# Side chain by side chain: a minibinder for a SnoaL-like protein

The target was a bacterial SnoaL-like domain-containing protein.

Target sequence: MNRLDNPILQVLEGYTAAVWAKDVHAFVALYDRDAVIFDMWGTWSYNGIASWRAMAEGWFGSLGADRVIVDFSEAQTMAAADLAVIHAFATYKAVDANGQELRAMDNRLTMTLRQQADGWKIVHQHTSSPIEAGTAQVIFRR

Starting binder sequence: MSIAEKEALEREIKKKIKKLINEDLSVEERVEILDEIYEIMKKIGAGNLFRYQIDFLKGIKDAEEFKKYARDFLESFEIRAMFP

Computed backbone of the complex, before any changes:
């Protein structure tokens, strides 16, 4: 069975599409109302989709004409009943209106999902990149 | 804080980091500018994120080495602005 037939992994396809489209509604729709997100930057946690929606509005709004391509690699799932975990590597590439790469970043990603009436929803998300000892530099590329 | 206010502070941070990269500064001048950057970063919620990288830069005496890591610092700040 390939990963394209896995409805849990299809959440990652939805993530990629919503980010590319800069579509806040589609992006937040991937998440449970009460989702808890540990994002890499600045804030200890986002608790519930209202704060996460505000993050997405700020992020997508700041991009202007630029877009972000998100690619997931080495995605694996573990599932039991209505609960699932995904772990993957995520590559974010910012591109300008001509498709030229401006910047890129790799994360380690873990998502916990629960099956709900309208599909699998992210209930928890954790992203990080390693930090190099000594310099305190984030290691942005795997 | 408004998106416009945050963006103005981010531009000020970038300008100061570019000064660290492009100008021939004394160690004392570098430390002063790094402290100014830290204070602005706190206003936008980025102070704790970059504190240790700033401390690392403050300890560098060699001008060529300093500018190398100051360029890495600018890259880190710009990546932060583009991704979640």
């Amino acid at each position: 069975m390939n990963r394209l037939d896995n409805p849990i992994l299809q959440v990652l396809e939805g993530y990629t599409a919503a980010v590319w489209a800069k579509d806040v509604h589609a992006f937040v729709a991937l998440y449970d109302r009460d989702a808890v997100i540990f994002d890499m930057w600045g804030t200890w946690s986002y608790n519930g989709i209202a704060s996460w929606r505000a993050m997405a509005e700020g992020w997508f709004g700041s991009l202007g004409a630029d877009r972000v391509i998100v690619d997931f690699s080495e995605a694996q799932t573990m599932a039991a009943a209505d609960l699932a975990v995904i772990h993957a590597f995520a590559t974010y590439k910012a591109v300008d209106a001509n498709g030229q790469e401006l910047r890129a970043m790799d994360n380690r990603l873990t998502m916990t999902l629960r099956q709900q009436a309208d599909g699998w929803k992210i209930v928890h998300q954790h992203t990080s990149s390693p930090i190099e000892a000594g310099t305190a530099q984030v290691i942005f590329r795997r | 804080m408004s998106i416009a206010e945050k963006e103005a502070l981010e531009r000020e941070i970038k300008k100061k980091i570019k000064k660290l990269i492009n100008e021939d500064l004394s160690v004392e001048e570098r430390v002063e500018i790094l402290d100014e950057i830290y204070e602005i970063m706190k206003k936008i919620g980025a102070g704790n994120l970059f504190r240790y990288q700033i401390d690392f830069l403050k300890g560098i005496k060699d001008a060529e080495e300093f500018k190398k890591y100051a360029r890495d610092f600018l890259e880190s700040f710009e990546i932060r602005a583009m991704f979640p």

Structures and outcomes alike were computed, not measured, with each effect judged by comparing how the predicted interfaces scored.

## Step 1: Binder positions 80 and 82

The first step put tyrosine in place of Arg80 and alanine in place of Met82, both in helix 4. The variant scored below the start, which remained the working design.

Arg80 had rested against the target's Trp41. Met82 had touched target Ala94, Leu102 and Arg103, with a backbone hydrogen bond to Trp59. Alanine probably could not fill methionine's space, but the variant had no reliable placement on the target, so neither edit could be singled out.

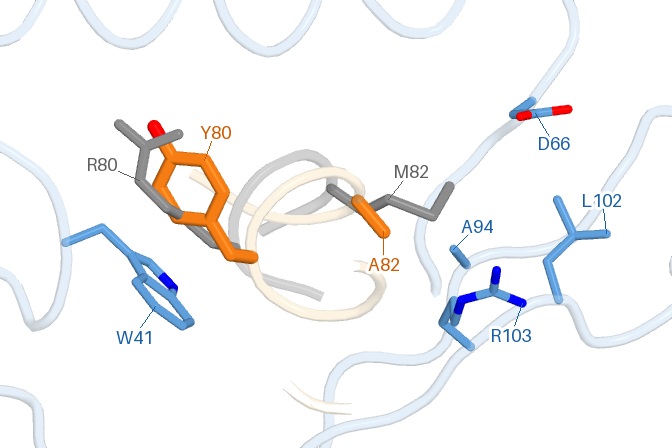
Alanine in place of Met82 and tyrosine in place of Arg80, with old side chains gray, new ones orange, and target residues including Trp41, Leu102 and Arg103 blue. These views use one predicted model apiece and draw its polar contacts as dashes; the description keeps to bonds found in a majority of the models.

## Step 2: Binder positions 53 and 72

With isoleucine in place of Gln53 (helix 3) and leucine in place of Asp72 (helix 4), predicted affinity decreased, and both edits were dropped.

Gln53 had hydrogen-bonded to the target's Gln137, which Asp72 only grazed. Neither hydrocarbon side chain could offer such a bond, though the new complex was too uncertain to confirm a cause.

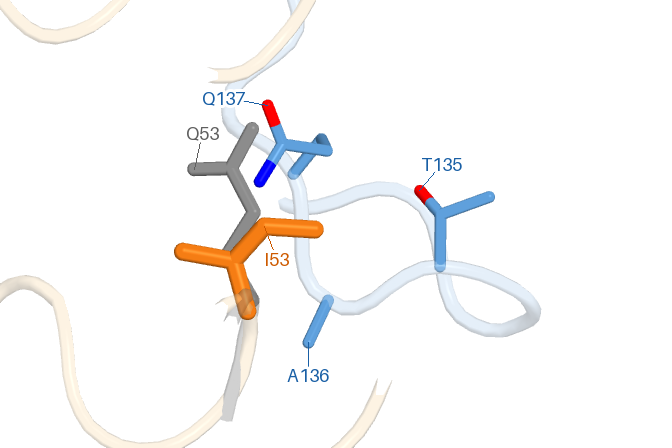
Isoleucine in place of Gln53, beside target Thr135, Ala136 and Gln137.

## Step 3: Binder positions 45 and 53

Serine in place of Gly45 and phenylalanine in place of Gln53 scored about level with the working design, which stayed unchanged.

Position 45, in a loop, made no lasting target contact in either form. Phe53 exchanged the hydrogen bond for packing against target Thr135 and Gln137, while binder Ile79 lost contact with target Trp41. The ring's packing may have compensated for the missing bond.

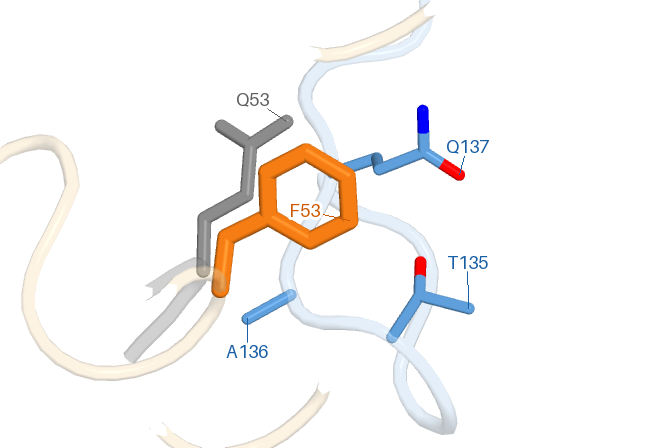
Phenylalanine in place of Gln53, with target Thr135, Ala136 and Gln137.

## Step 4: Binder positions 53 and 83

Phenylalanine in place of Gln53 returned, now with leucine in place of Phe83. This pair was expected to hurt binding and was set aside.

Phe83, at the end of helix 4, had nestled among the target's strand residues Val68, Tyr92, Lys93, Ala94, Arg103, Ala104 and Met105. No dependable complex emerged, but since Phe53 had been tolerated in step 3, suspicion fell on the smaller, nonaromatic leucine.

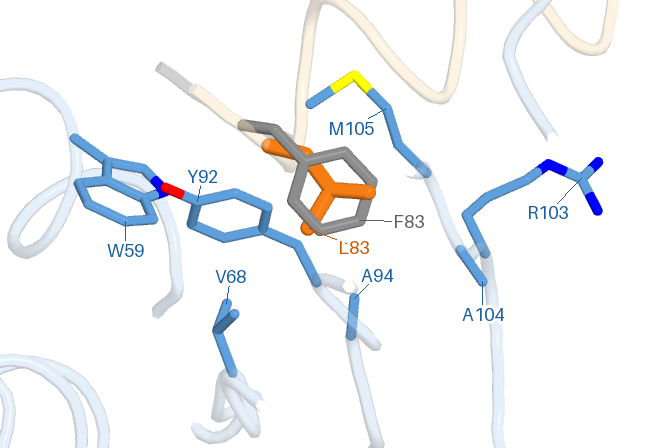
Leucine in place of Phe83, among target residues including Val68, Tyr92 and Met105.

## Step 5: Binder positions 52 and 76

Methionine in place of Tyr52 and arginine in place of Ser76 left predicted affinity essentially unchanged, and neither was kept.

On helix 3, Met52 leaned on the target's Ala136, which tyrosine had only brushed. On helix 4, Arg76 preserved serine's contacts with target Gln137 and Phe140 and added a hydrogen bond to the Val138 backbone. Losses elsewhere may have cancelled these gains: binder Phe56 left target Thr135, and binder Ile79 left target Trp41.

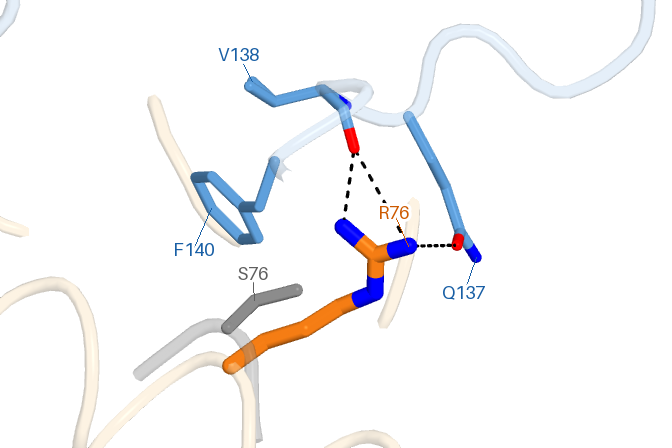
Arginine in place of Ser76, near target Gln137, Val138 and Phe140.

## Step 6: Binder positions 56 and 69

A variant with isoleucine in place of Phe56 and asparagine in place of Tyr69 was expected to be a weaker binder and was discarded.

Both rings had lain by the target's Thr135, Phe56 firmly from helix 3 and Tyr69 lightly from helix 4. Removing them may have cost interface packing or loosened the binder's own fold; the predicted arrangement was too doubtful to tell.

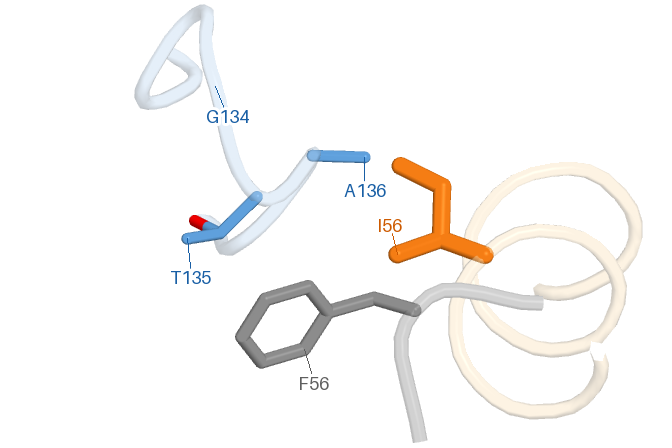
Isoleucine in place of Phe56, alongside target Gly134, Thr135 and Ala136.

## Step 7: Binder positions 7 and 49

Next came lysine in place of Glu7 and phenylalanine in place of Leu49. Predicted affinity increased, and this became the working design.

From helix 1, Lys7 hydrogen-bonded to the backbone of target Ser62, which glutamate had scarcely reached. On helix 3, Phe49 kept leucine's contact with target Trp41 and extended to Val138. An amine suited to a backbone carbonyl and a broader hydrophobic face could each have helped. Meanwhile, binder Ile79 and Met82 lost contact with target Arg103, as did binder Pro84 with target Tyr92.

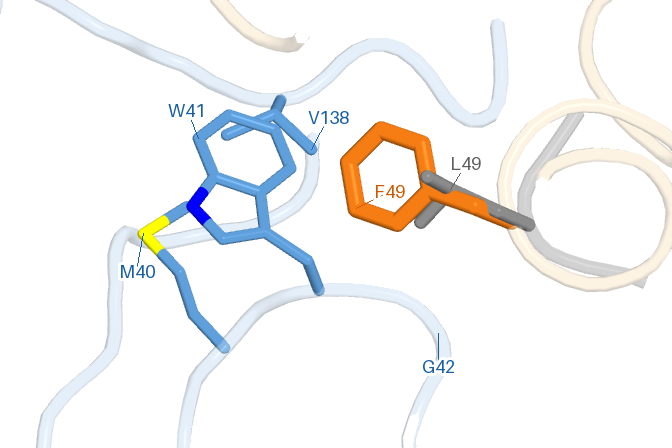
Phenylalanine in place of Leu49, by target Met40, Trp41, Gly42 and Val138.

## Step 8: Binder positions 80 and 83

With methionine in place of both Arg80 and Phe83, the binder scored far below the working design, so the edits went no further.

Met80 still lay against the target's Trp41. Met83, however, touched target Trp41 and Trp59 instead of the strand residues around Tyr92, and the backbone hydrogen bond to Trp41 disappeared. A flexible chain seemed a poor substitute for a flat ring in that pocket.

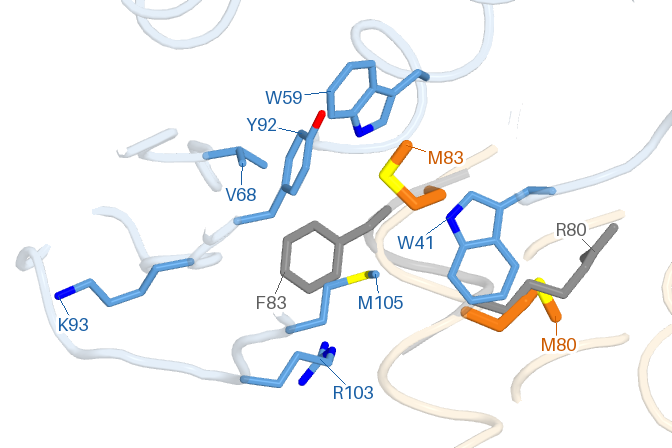
Methionine in place of Phe83 and Arg80, with target residues including Trp41, Trp59 and Tyr92.

## Step 9: Binder positions 49 and 80

Leucine in place of Phe49, a reversion, was paired with phenylalanine in place of Arg80. Predicted affinity decreased, and the working design stood.

Both new side chains met the target's Trp41, but Leu49 no longer reached target Val138. That shorter reach was a plausible cause, despite a new contact between binder Ile3 and target Gly58.

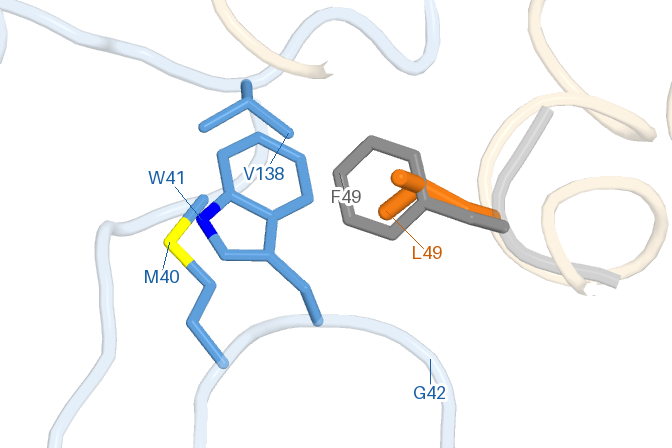
Leucine in place of Phe49, near target Met40, Trp41, Gly42 and Val138.

## Step 10: Binder positions 79 and 83

Threonine in place of Ile79 and isoleucine in place of Phe83 were expected to hurt binding greatly and were not retained.

Ile79, a helical turn from Phe83, had covered the target's Met105 and Phe140. The variant could not be placed with confidence, but shrinking both residues and making one polar probably eroded a shared hydrophobic surface.

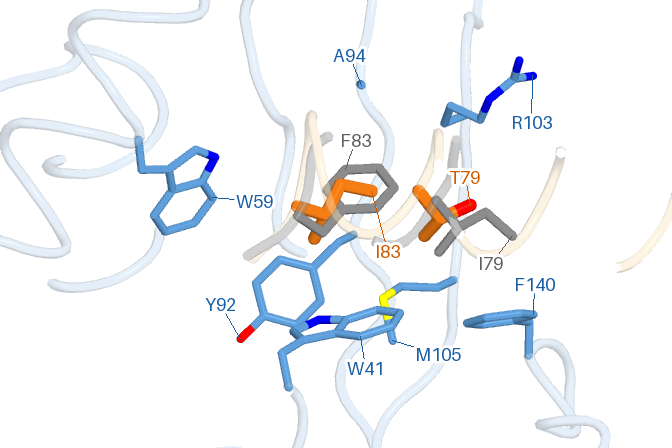
Isoleucine in place of Phe83 and threonine in place of Ile79, with target residues including Tyr92, Met105 and Phe140.

## Step 11: Binder positions 49 and 83

This step combined leucine in place of Phe49 with tyrosine in place of Phe83. The result was expected to be a much weaker binder and was dropped.

No trustworthy complex was available to inspect. Leucine had already fallen short of target Val138 in step 9, and tyrosine's hydroxyl may have lacked room or a partner in the pocket Phe83 had occupied. Their effects could not be separated.

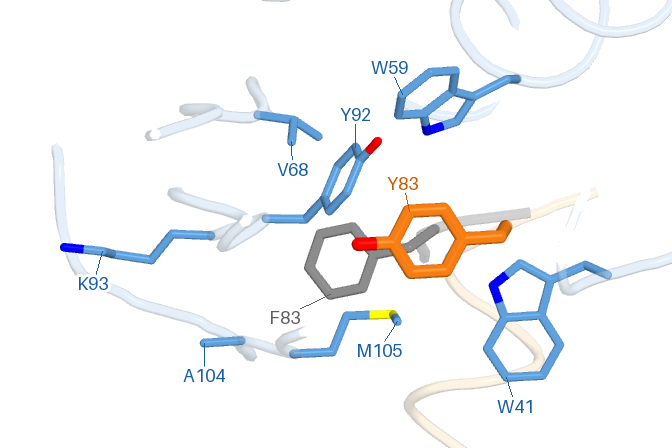
Tyrosine in place of Phe83, amid target residues including Trp59, Val68 and Tyr92.

## Step 12: Binder positions 79 and 83

When lysine in place of Ile79 accompanied isoleucine in place of Phe83, predicted affinity decreased sharply. The working design was unchanged.

The binder's position was again unresolved. A charge would probably sit poorly against the target's hydrophobic Met105 and Phe140, but Ile83, shared with step 10, might have explained both results.

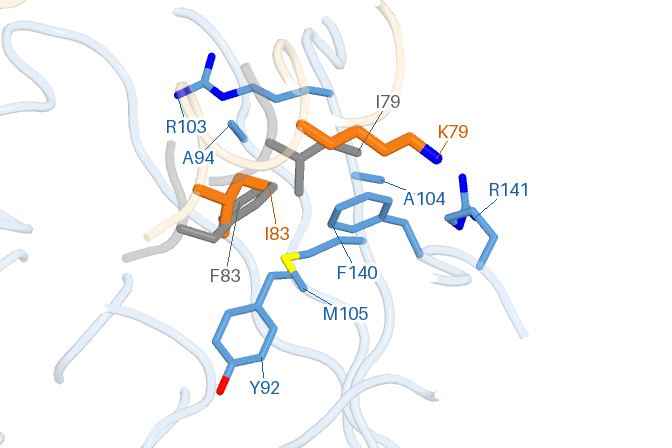
Isoleucine in place of Phe83 and lysine in place of Ile79, with target residues including Arg103, Met105 and Phe140.

## Step 13: Binder positions 49 and 78

Tyrosine in place of Phe49 and aspartate in place of Glu78 scored below the working design and were left behind.

Tyr49 held on to target Trp41 but lost Val138. Asp78, on helix 4, preserved the salt bridge to target Arg103, and binder Tyr69 replaced Asp72 against target Gln137. The added hydroxyl may have disturbed hydrophobic packing, although the shorter acid could also have mattered.

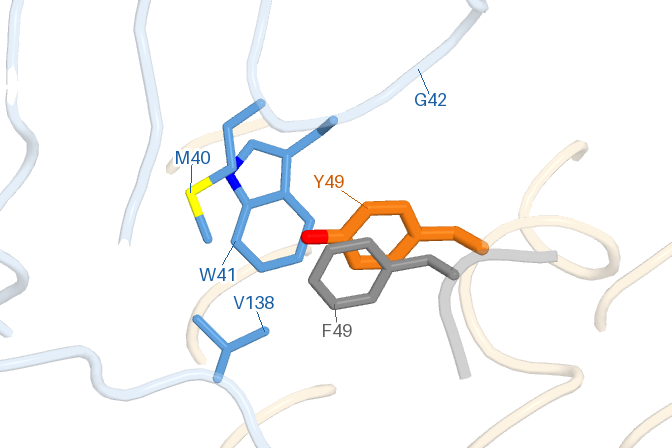
Tyrosine in place of Phe49, next to target Met40, Trp41, Gly42 and Val138.

## Step 14: Binder positions 52 and 80

Glycine in place of Tyr52 and tyrosine in place of Arg80 were together expected to help, and both entered the working design.

Position 52 still only skimmed target Thr135 and Ala136. Tyr80 lay against target Trp41, as arginine had, and binder Met82 regained target Arg103. Ring-on-ring packing may have contributed, but the contacts explained little. In hindsight, Ala82 looked the likelier problem in step 1, which had also included Tyr80.

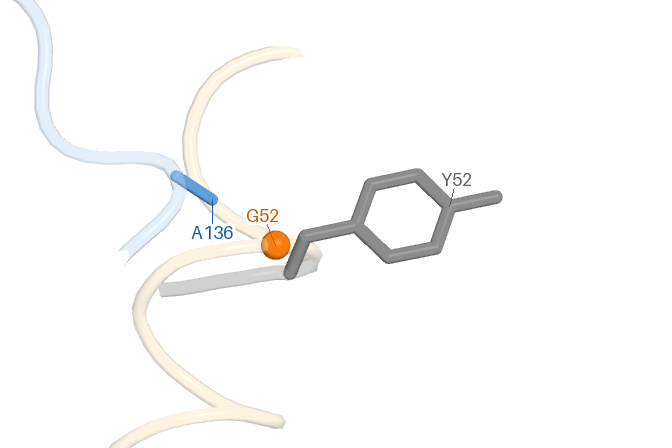
Glycine in place of Tyr52, with target Ala136.

## Step 15: Binder positions 53 and 79

A design carrying histidine in place of Gln53 and phenylalanine in place of Ile79 scored far below the working design and was not adopted.

His53 stayed against target Gln137. Phe79 kept target Met105 and Phe140 and added Arg103 and Ala104, while binder Phe83 lost target Lys93. The bulkier residue touched more of the target but may have crowded the neighboring Phe83.

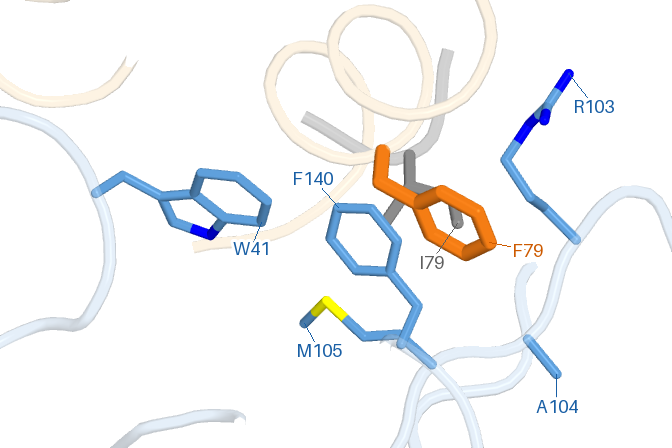
Phenylalanine in place of Ile79, among target residues including Arg103, Met105 and Phe140.

## Step 16: Binder positions 76 and 84

With aspartate in place of Ser76 and arginine in place of Pro84, predicted affinity increased greatly. Both edits were carried forward.

The terminal proline had rested on target Trp59. Arg84 instead formed a salt bridge with target Asp39 and lay along Trp41 and Met55, using both its charge and its length. Asp76 settled against target Phe140, which serine had by then only grazed.

Elsewhere, binder Lys6 and Asn48 gained hydrogen bonds to the target backbone at Gly58 and Gly42, respectively, although binder Phe83 lost its backbone bond to target Trp41. The salt bridge was an appealing explanation, but neither edit was tested alone.

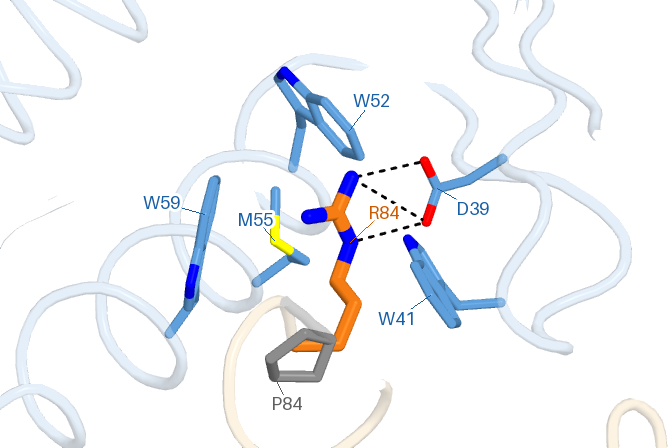
Arginine in place of Pro84, with target residues including Asp39, Trp41 and Met55.

## Step 17: Binder positions 7 and 76

Leucine in place of both Lys7 and Asp76 was expected to give a far weaker binder, so the working design stayed as it was.

Leu7 touched target Ser62 but could not supply lysine's hydrogen bond. Leu76 still met target Phe140, yet binder Gln53 lost target Gln137, and binder Phe56 lost target Gly134 and Thr135. Both the missing bond and the looser fit along that loop may have contributed.

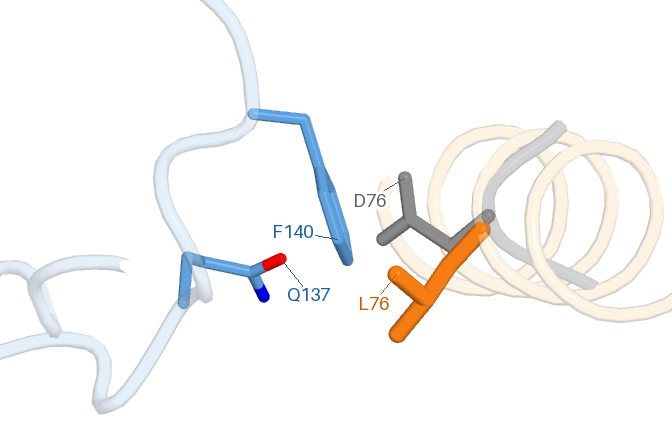
Leucine in place of Asp76, beside target Gln137 and Phe140.

## Step 18: Binder positions 49 and 84

Tyrosine in place of Phe49 was tried with valine in place of Arg84. Predicted affinity decreased steeply, and neither edit was kept.

Phe49 by now touched target Met40, Trp41, Val138 and Phe140; tyrosine lost the last of these. Short, uncharged Val84 retained target Trp41 but gave up Met55 and the Asp39 salt bridge. The hydrogen bonds from binder Lys6 and Asn48 also vanished, suggesting that much of step 16 had been undone.

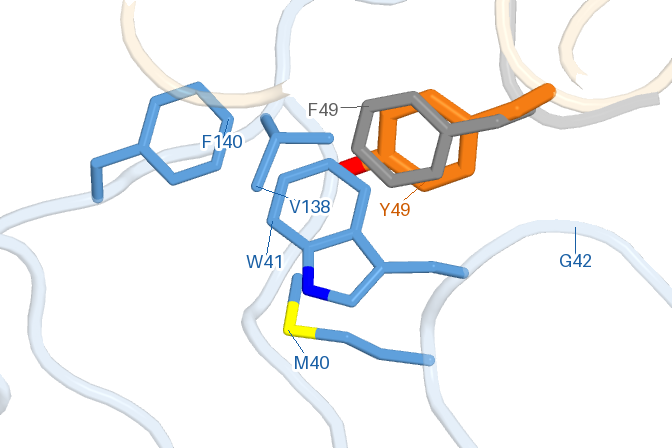
Tyrosine in place of Phe49, with target residues including Trp41, Val138 and Phe140.

## The best design and what the target favored

The design from step 16 was the best overall and scored far above the start. It carried lysine in place of Glu7, phenylalanine in place of Leu49, glycine in place of Tyr52, aspartate in place of Ser76, tyrosine in place of Arg80 and arginine in place of Pro84.

Final binder sequence: MSIAEKKALEREIKKKIKKLINEDLSVEERVEILDEIYEIMKKIGAGNFFRGQIDFLKGIKDAEEFKKYARDFLEDFEIYAMFR

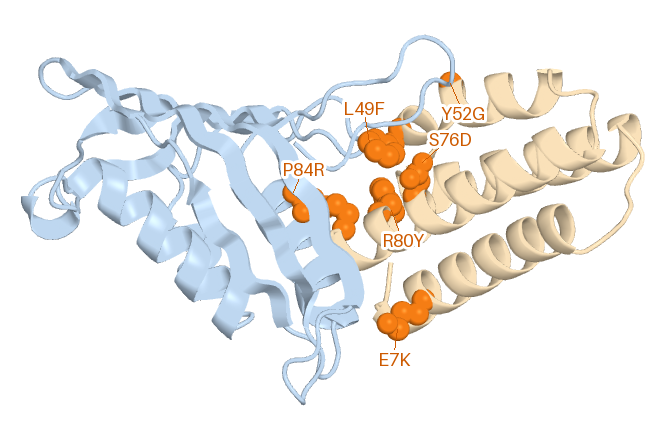
The whole final complex, with the target pale blue, the binder pale orange and side chains that differ from the start as orange spheres.

Because edits came in pairs, preferences at single positions remained inferences. The predictions favored a hydrophobic face on binder helix 4 against the target's strands: phenylalanine at 83, isoleucine at 79 and methionine at 82. Around target Trp41, they favored the binder's aromatic Phe49 and, alongside Gly52, Tyr80.

The favored polar groups were binder Arg84 for target Asp39, accompanied by binder Asp76, and a hydrogen-bond donor at binder position 7 for the target's Ser62 backbone. Binder Glu75 and Glu78 paired with target Arg103, while binder Phe56 and Tyr69 covered the target loop around Thr135.

The predictions argued against replacing binder Phe83, even with tyrosine, and against a polar, charged or bulkier residue at 79. They also disfavored variants with leucine or tyrosine at 49, or with aliphatic side chains in place of the charges at 7, 76 and 84.